Side-chain swaps in a nanobody designed against a Dabb family protein

The target is a Dabb family protein from Actinomycetes.

Target sequence: MFRHVVMFKLVETTTAVQKEALLAGLSRLPGQINQIRSFSVGLDARLAEGNFDVVVMVDFDTADDYVDYAAHPAHREFVTNCVLPVLATRSAVQYAFDR

Starting nanobody, numbered sequentially along the chain: QVQLQESGGGLVQAGGSLTLSCAVSGLPPNIIVLGWFRQAPGKEREFVAAILRLGSNTYYTDSVKGRFTISRDNAKNTVFLQMNSLKPEDTAVYYCAASFTLTIPKDSLLIDADYWGQGTQVTVSS

All structures and binding outcomes here are predictions from a computer model, and none has been measured.

1. The first mutant changes binder Ser56 to Pro in CDR2, where the serine has no lasting contact with the target. It is expected to be a stronger binder than the starting design and becomes the parent, the design on which further swaps are made. The proline finds no steady partner either, and neighbouring Asn57 loses its hydrogen bond to target Ser27. Contacts do not explain the gain, though proline may help by stiffening the loop.

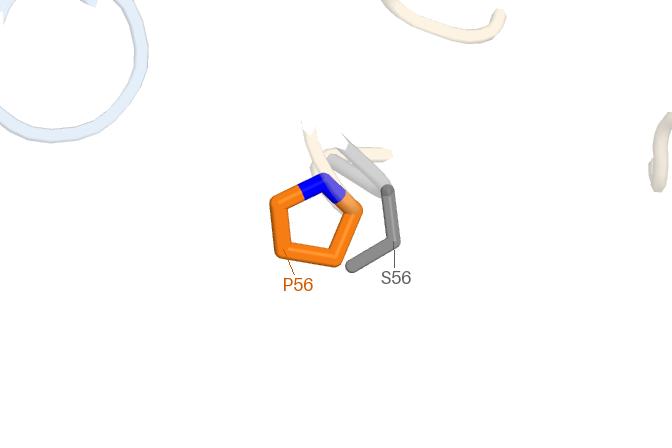
Ser56 to Pro, with the old side chain gray and the new one orange; target residues, blue in close-ups, are too distant to be drawn here. In every panel, a dashed line is a polar contact in that particular model; the text follows the consensus of the predictions, so the two can differ.

2. Two swaps come together, Ile32 to Tyr in CDR1 and Lys106 to Glu in CDR3. Ile32 rests against target Val41 and Leu43, while Lys106 lies along target Arg37, pairs with its backbone and hydrogen-bonds to the backbone of Asn34. A much weaker binder is expected, and the parent is kept. The mutant cannot be placed reliably on the target. Tyrosine may crowd the hydrophobic patch, or the reversed charge may be unwelcome, but the two effects cannot be separated.

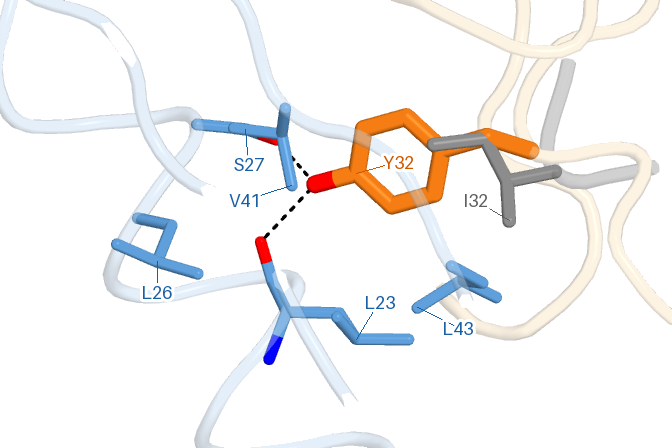
Ile32 to Tyr, with target Leu23, Leu26, Ser27, Val41 and Leu43.

3. This mutant pairs Asn30 to Tyr in CDR1 with Thr103 to Ser in CDR3. In the parent, Asn30 contacts target Leu43 and Ala45, and Thr103 both touches and hydrogen-bonds to target Ser40. The mutant is expected to bind far more weakly and is set aside. Its modelled position is too uncertain to reveal new contacts. Serine keeps the hydroxyl but lacks the branching that suits threonine to an extended backbone, and tyrosine adds considerable bulk, so either could be responsible.

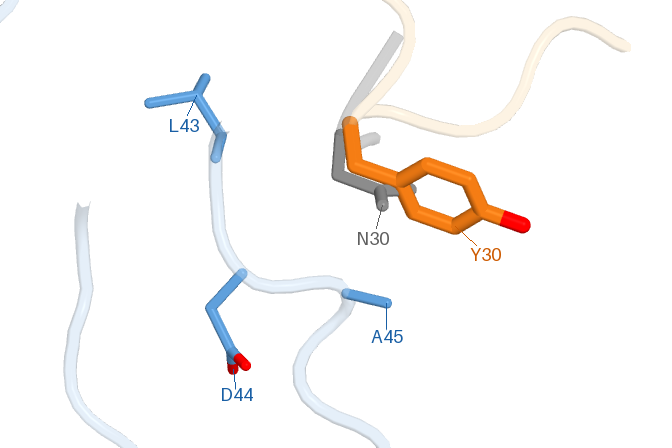
Asn30 to Tyr, beside target Leu43, Asp44 and Ala45.

4. Asn57 to Val alters a CDR2 residue that sits against Ala24 and Ser27 of a target helix and hydrogen-bonds to the Ala24 backbone. Expected binding is about the same, so the parent stays. Valine keeps contact with both residues but cannot form the side-chain hydrogen bond. That bond may be worth little, or a compact nonpolar group may make up for its loss.

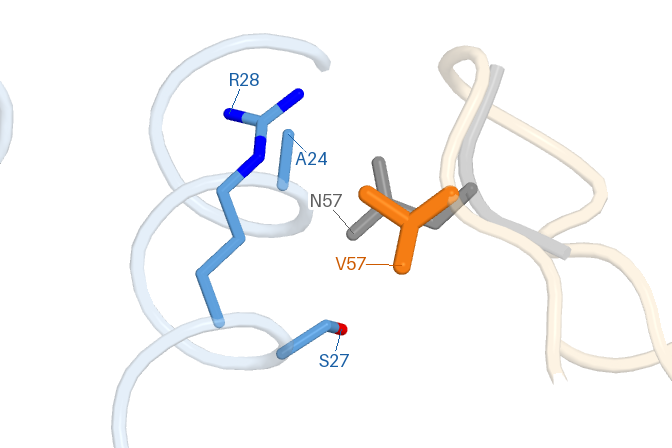
Asn57 to Val, with target Ala24, Ser27 and Arg28.

5. Phe100 to Tyr adds a hydroxyl to a CDR3 ring that only grazes target Val41, Gly42 and Leu43. The mutant is expected to be neither a stronger nor a weaker binder, and Phe100 is retained. Tyrosine makes the same faint contacts, suggesting that the hydroxyl is accommodated without adding anything. A salt bridge between binder Asp107 and target Arg37 disappears at no evident cost.

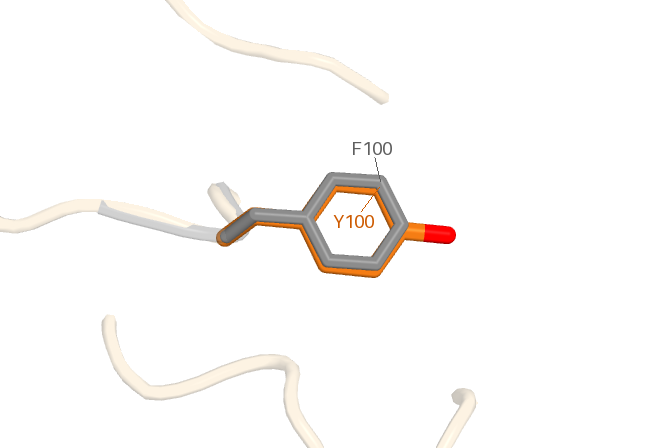
Phe100 to Tyr, with no target residue near enough to draw.

6. Asn57 to Arg places a long, positive side chain where asparagine meets target Ala24 and Ser27 and bonds to the Ala24 backbone. The expectation is a weaker binder, and the swap is dropped. Arginine hydrogen-bonds to target Ser27 and lies against it and Arg28, while binder Thr103 loses its close packing with target Ser40. Repulsion between the two arginines probably outweighs the new bond, which fits the tolerance of this position for uncharged valine.

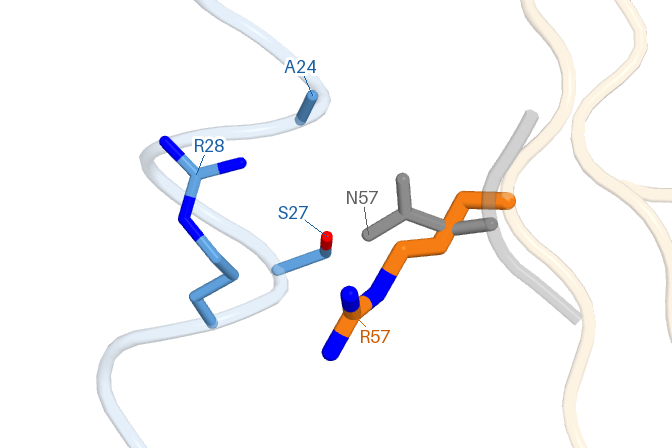
Asn57 to Arg, with target Ala24, Ser27 and Arg28.

7. Leu52 to Tyr and Tyr59 to His both fall in CDR2. Leu52 brushes target Leu23, Ala24 and Ser27, and Tyr59 just reaches Ser27. Together they are expected to give a far weaker binder, and neither is kept. No dependable arrangement of the complex emerges, so contacts offer no explanation. One or both original residues may help shape the binding surface despite touching the target so lightly.

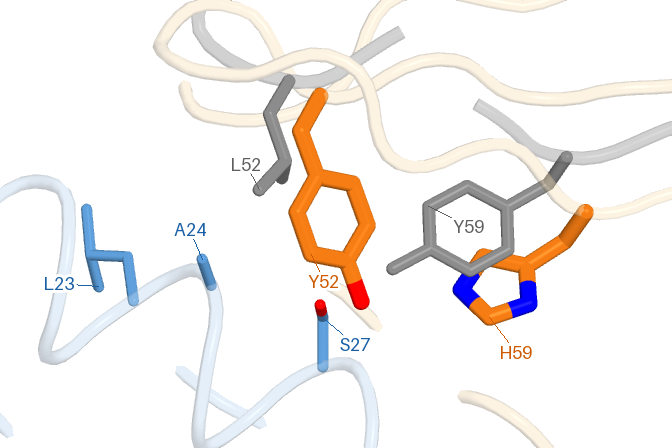
Leu52 to Tyr and Tyr59 to His, with target Leu23, Ala24 and Ser27.

8. Asn30 to Ser in CDR1 and Thr101 to Gly in CDR3 shorten two side chains. The asparagine leans on target Leu43 and Ala45, and the threonine on target Val41. This mutant is expected to be a much weaker binder, leaving the parent in place. How it would sit on the target is unclear. Both swaps remove atoms from the same part of the interface, and glycine may also loosen CDR3, but neither is tested alone.

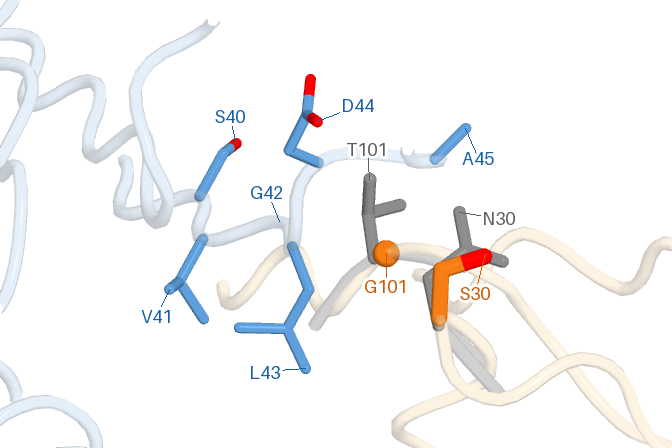
Asn30 to Ser and Thr101 to Gly, with the target stretch from Ser40 to Ala45.

9. Asn30 to Ser is now combined with Pro56 to Gly. Asn30 contacts target Leu43 and Ala45, whereas Pro56 has no regular partner on the target. Binding is expected to weaken, and both swaps are discarded. Ser30 only skims target Leu43, Asp44 and Ala45, and Gly56 makes no steady contact. Elsewhere, binder Leu54 gains contact with target Glu20, and Asn57 regains its hydrogen bond to target Ser27. Poorer packing in CDR1, a more flexible CDR2, or both may outweigh these additions.

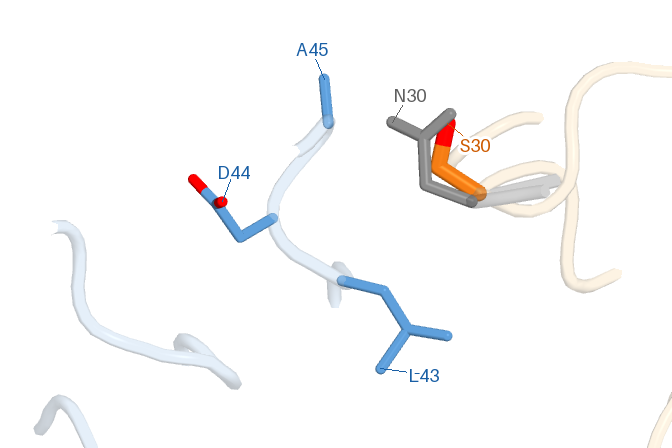
Asn30 to Ser, beside target Leu43, Asp44 and Ala45.

10. Gly55 to Leu introduces a large hydrophobic side chain at a CDR2 position in marginal contact with target Glu20. The mutant is expected to be a weaker binder and is not carried forward. Leu55 settles against target Glu20 and Ala24, but binder Leu54 shifts from target Leu23 to Glu20, and Asn57 loses both its packing and its hydrogen bond with target Ala24. The added bulk seems to displace its neighbours from the helix.

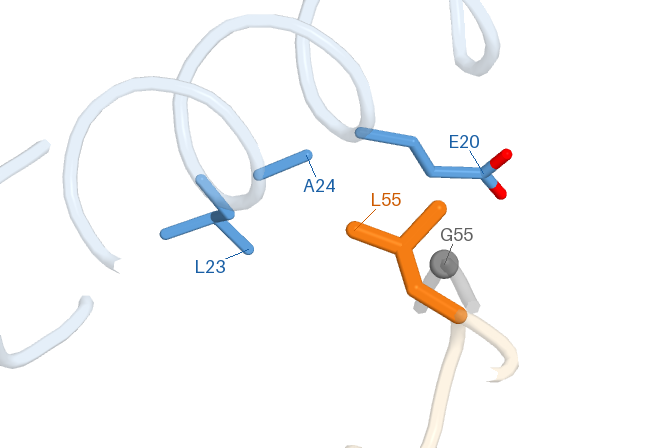
Gly55 to Leu, with target Glu20, Leu23 and Ala24.

11. Phe100 to Asn replaces the ring at the fringe of target Val41, Gly42 and Leu43 with a small amide. A weaker binder is expected, so phenylalanine stays. Asparagine touches the same residues just as lightly, but binder Leu54 loses contact with target Leu23, and the salt bridge from binder Asp107 to target Arg37 is absent. Since the tyrosine mutant loses that bridge without penalty, a likelier reason is that an aromatic ring supports the binder's own loops.

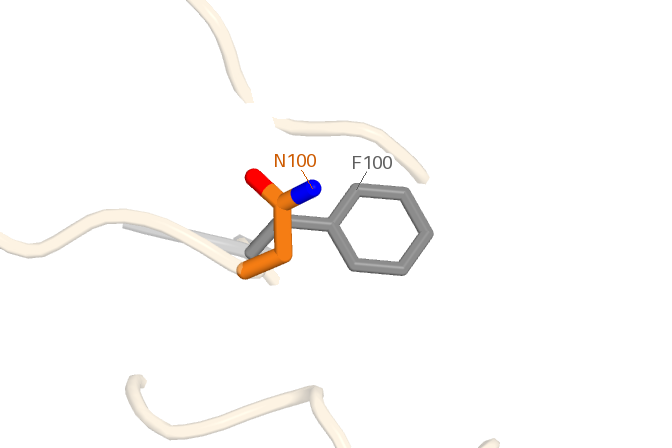
Phe100 to Asn, with no target residue close enough to appear.

12. Phe100 to Met and Lys106 to Tyr are made together in CDR3. Phe100 lies at the edge of target Val41, Gly42 and Leu43, and Lys106 bonds to the backbones of target Asn34 and Arg37 while resting on the latter. The pair is expected to bind more weakly, and the parent is unchanged. The modelled complex is too uncertain for contacts to be assigned. Loss of the ring at 100 or of the positive charge at 106 could each contribute.

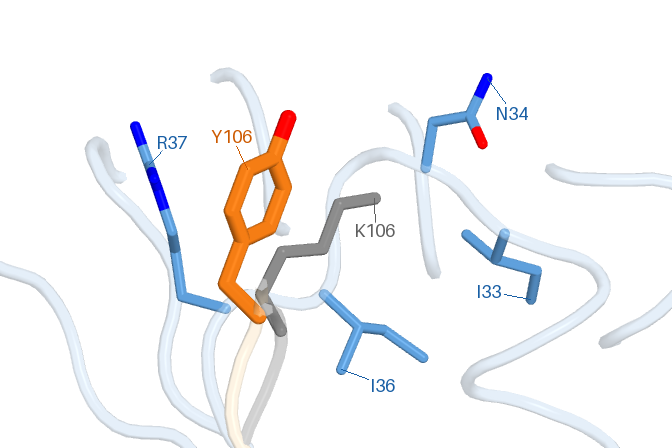
Lys106 to Tyr, with target Ile33, Asn34, Ile36 and Arg37.

13. Gly55 to Ser puts a small polar side chain on the CDR2 residue that grazes target Glu20. This is expected to make a weaker binder, and glycine is retained. Serine makes only slight contact with target Ala24, while binder Asn57 loses its hold on that residue and binder Ile32 parts from target Val41. As with leucine, the cost may come from disturbing neighbouring contacts, with Asn57 affected in both cases.

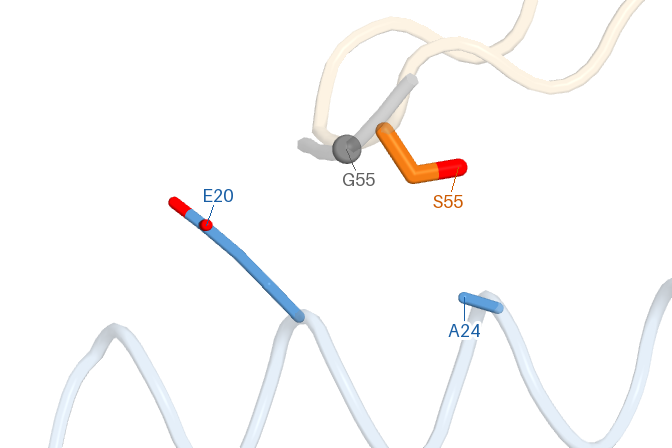
Gly55 to Ser, with target Glu20 and Ala24.

14. Pro105 to Arg changes a CDR3 residue that lightly touches target Arg37 and Ser38. The mutant is expected to be a stronger binder and becomes the parent, now carrying Pro56 and Arg105. Arginine touches the same residues no more closely, binder Thr103 loses its packing against target Ser40, and binder Asp107 loses its salt bridge to target Arg37. The contacts do not account for the improvement. Removing proline may let the backbone lie more comfortably beside the target strand.

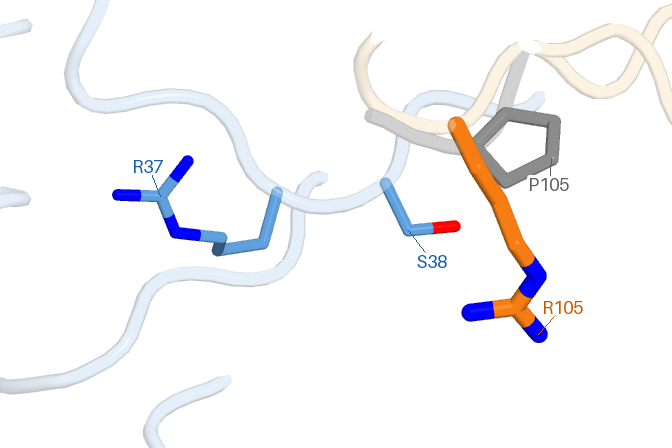
Pro105 to Arg, beside target Arg37 and Ser38.

15. Arg105 to Trp puts a broad aromatic group where arginine skims target Arg37 and Ser38. Relative to the new parent, a weaker binder is expected, and Arg105 remains. Tryptophan does press against both target residues, so closer contact is not enough here. This position may be largely exposed to solvent, which would suit a flexible, charged side chain better than a large ring.

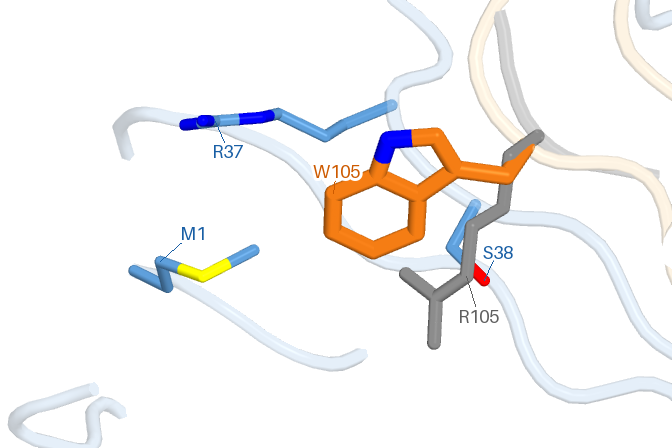
Arg105 to Trp, with target Met1, Arg37 and Ser38.

16. Gly55 to Ala in CDR2 accompanies Lys106 to Arg in CDR3. Gly55 just reaches target Glu20, and Lys106 bonds to the backbones of target Asn34 and Arg37, with its charge near that of Arg37. The mutant is expected to be a much stronger binder and becomes the parent. Ala55 fits against target Leu23 and Ala24, binder Pro56 now meets target Glu20, and binder Tyr59 hydrogen-bonds to the backbone of target Ser27. Arg106 keeps the backbone pairing with target Arg37, lies along that residue, bonds to the Gln35 backbone and forms a salt bridge with target Asp61. A methyl group may fill a small nonpolar space unsuited to leucine or serine, and arginine's longer reach probably allows the salt bridge. Neither swap is isolated, so the gain belongs to the pair.

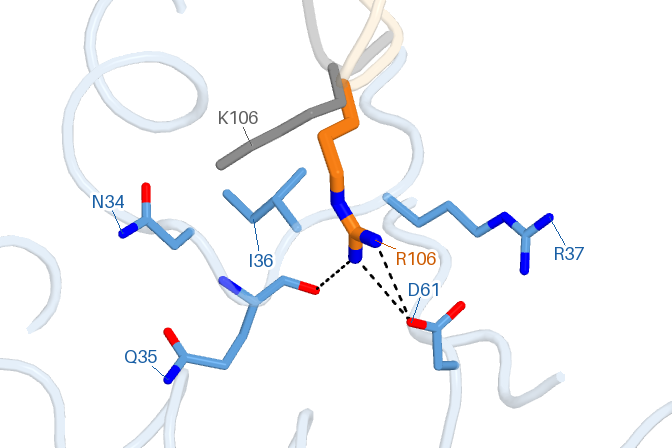
Lys106 to Arg, with target Asn34, Gln35, Ile36, Arg37 and Asp61.

17. Phe100 to Lys brings a positive charge to the CDR3 position bordering target Val41, Gly42 and Leu43. The result is expected to be a weaker binder, and the parent stands. Lysine keeps the same glancing contacts, which leaves the loss unexplained at the interface. With tyrosine tolerated and asparagine not, the pattern again suggests a structural role for the ring.

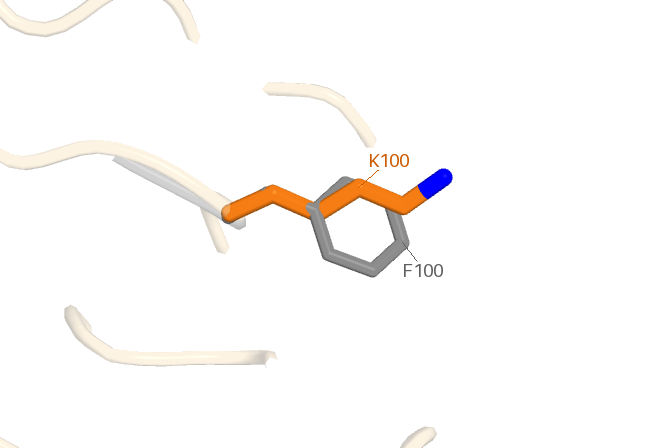
Phe100 to Lys, with no target residue within drawing range.

The best design overall is mutant 16, which carries Gly55 to Ala, Ser56 to Pro, Pro105 to Arg and Lys106 to Arg. It is expected to be a much stronger binder than the starting nanobody, and its interface is modelled with confidence.

Final sequence: QVQLQESGGGLVQAGGSLTLSCAVSGLPPNIIVLGWFRQAPGKEREFVAAILRLAPNTYYTDSVKGRFTISRDNAKNTVFLQMNSLKPEDTAVYYCAASFTLTIRRDSLLIDADYWGQGTQVTVSS

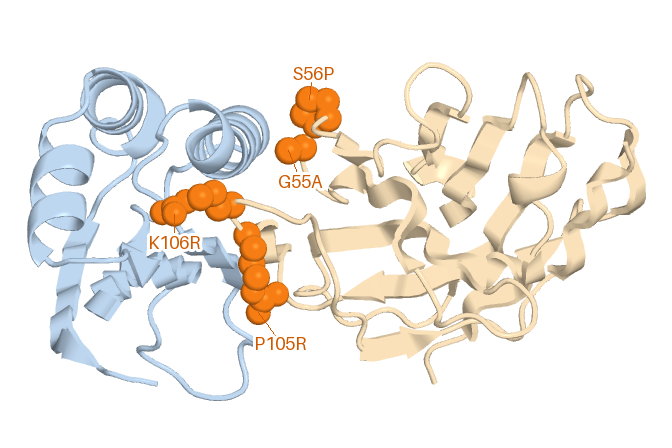
The whole final complex, with the target pale blue, the binder pale orange and the side chains that differ from the start as orange spheres.

For this target, the predictions favor a CDR3 that runs alongside a strand, with binder Leu102, Ile104 and Arg106 forming backbone hydrogen bonds to target Val41, Phe39 and Arg37, respectively. Nonpolar side chains at 102 and 104 cover target Ser27 and Pro30, Thr103 hydrogen-bonds to target Ser40, and arginine at 106 reaches target Asp61. Arginine is also preferred to proline or tryptophan at 105, and an aromatic ring to asparagine or lysine at 100, although the preferred residues make little contact.

Against the target helix, the favored CDR2 has hydrophobic Leu54 on target Leu23, alanine at 55 (tested only together with Arg106), proline at 56, a compact uncharged residue at 57 and Tyr59 bonded to the backbone of target Ser27. In CDR1, Asn30 and Ile32 cover the patch formed by target Val41, Leu43 and Ala45.

The predictions disfavor leucine or serine at binder position 55 and a positive charge at 57, next to target Arg28. They also disfavor the paired swaps that resize residues 30 or 32, trim Thr101 or Thr103, replace Leu52 and Tyr59, or remove the positive charge at 106, although the share of each individual swap is unresolved.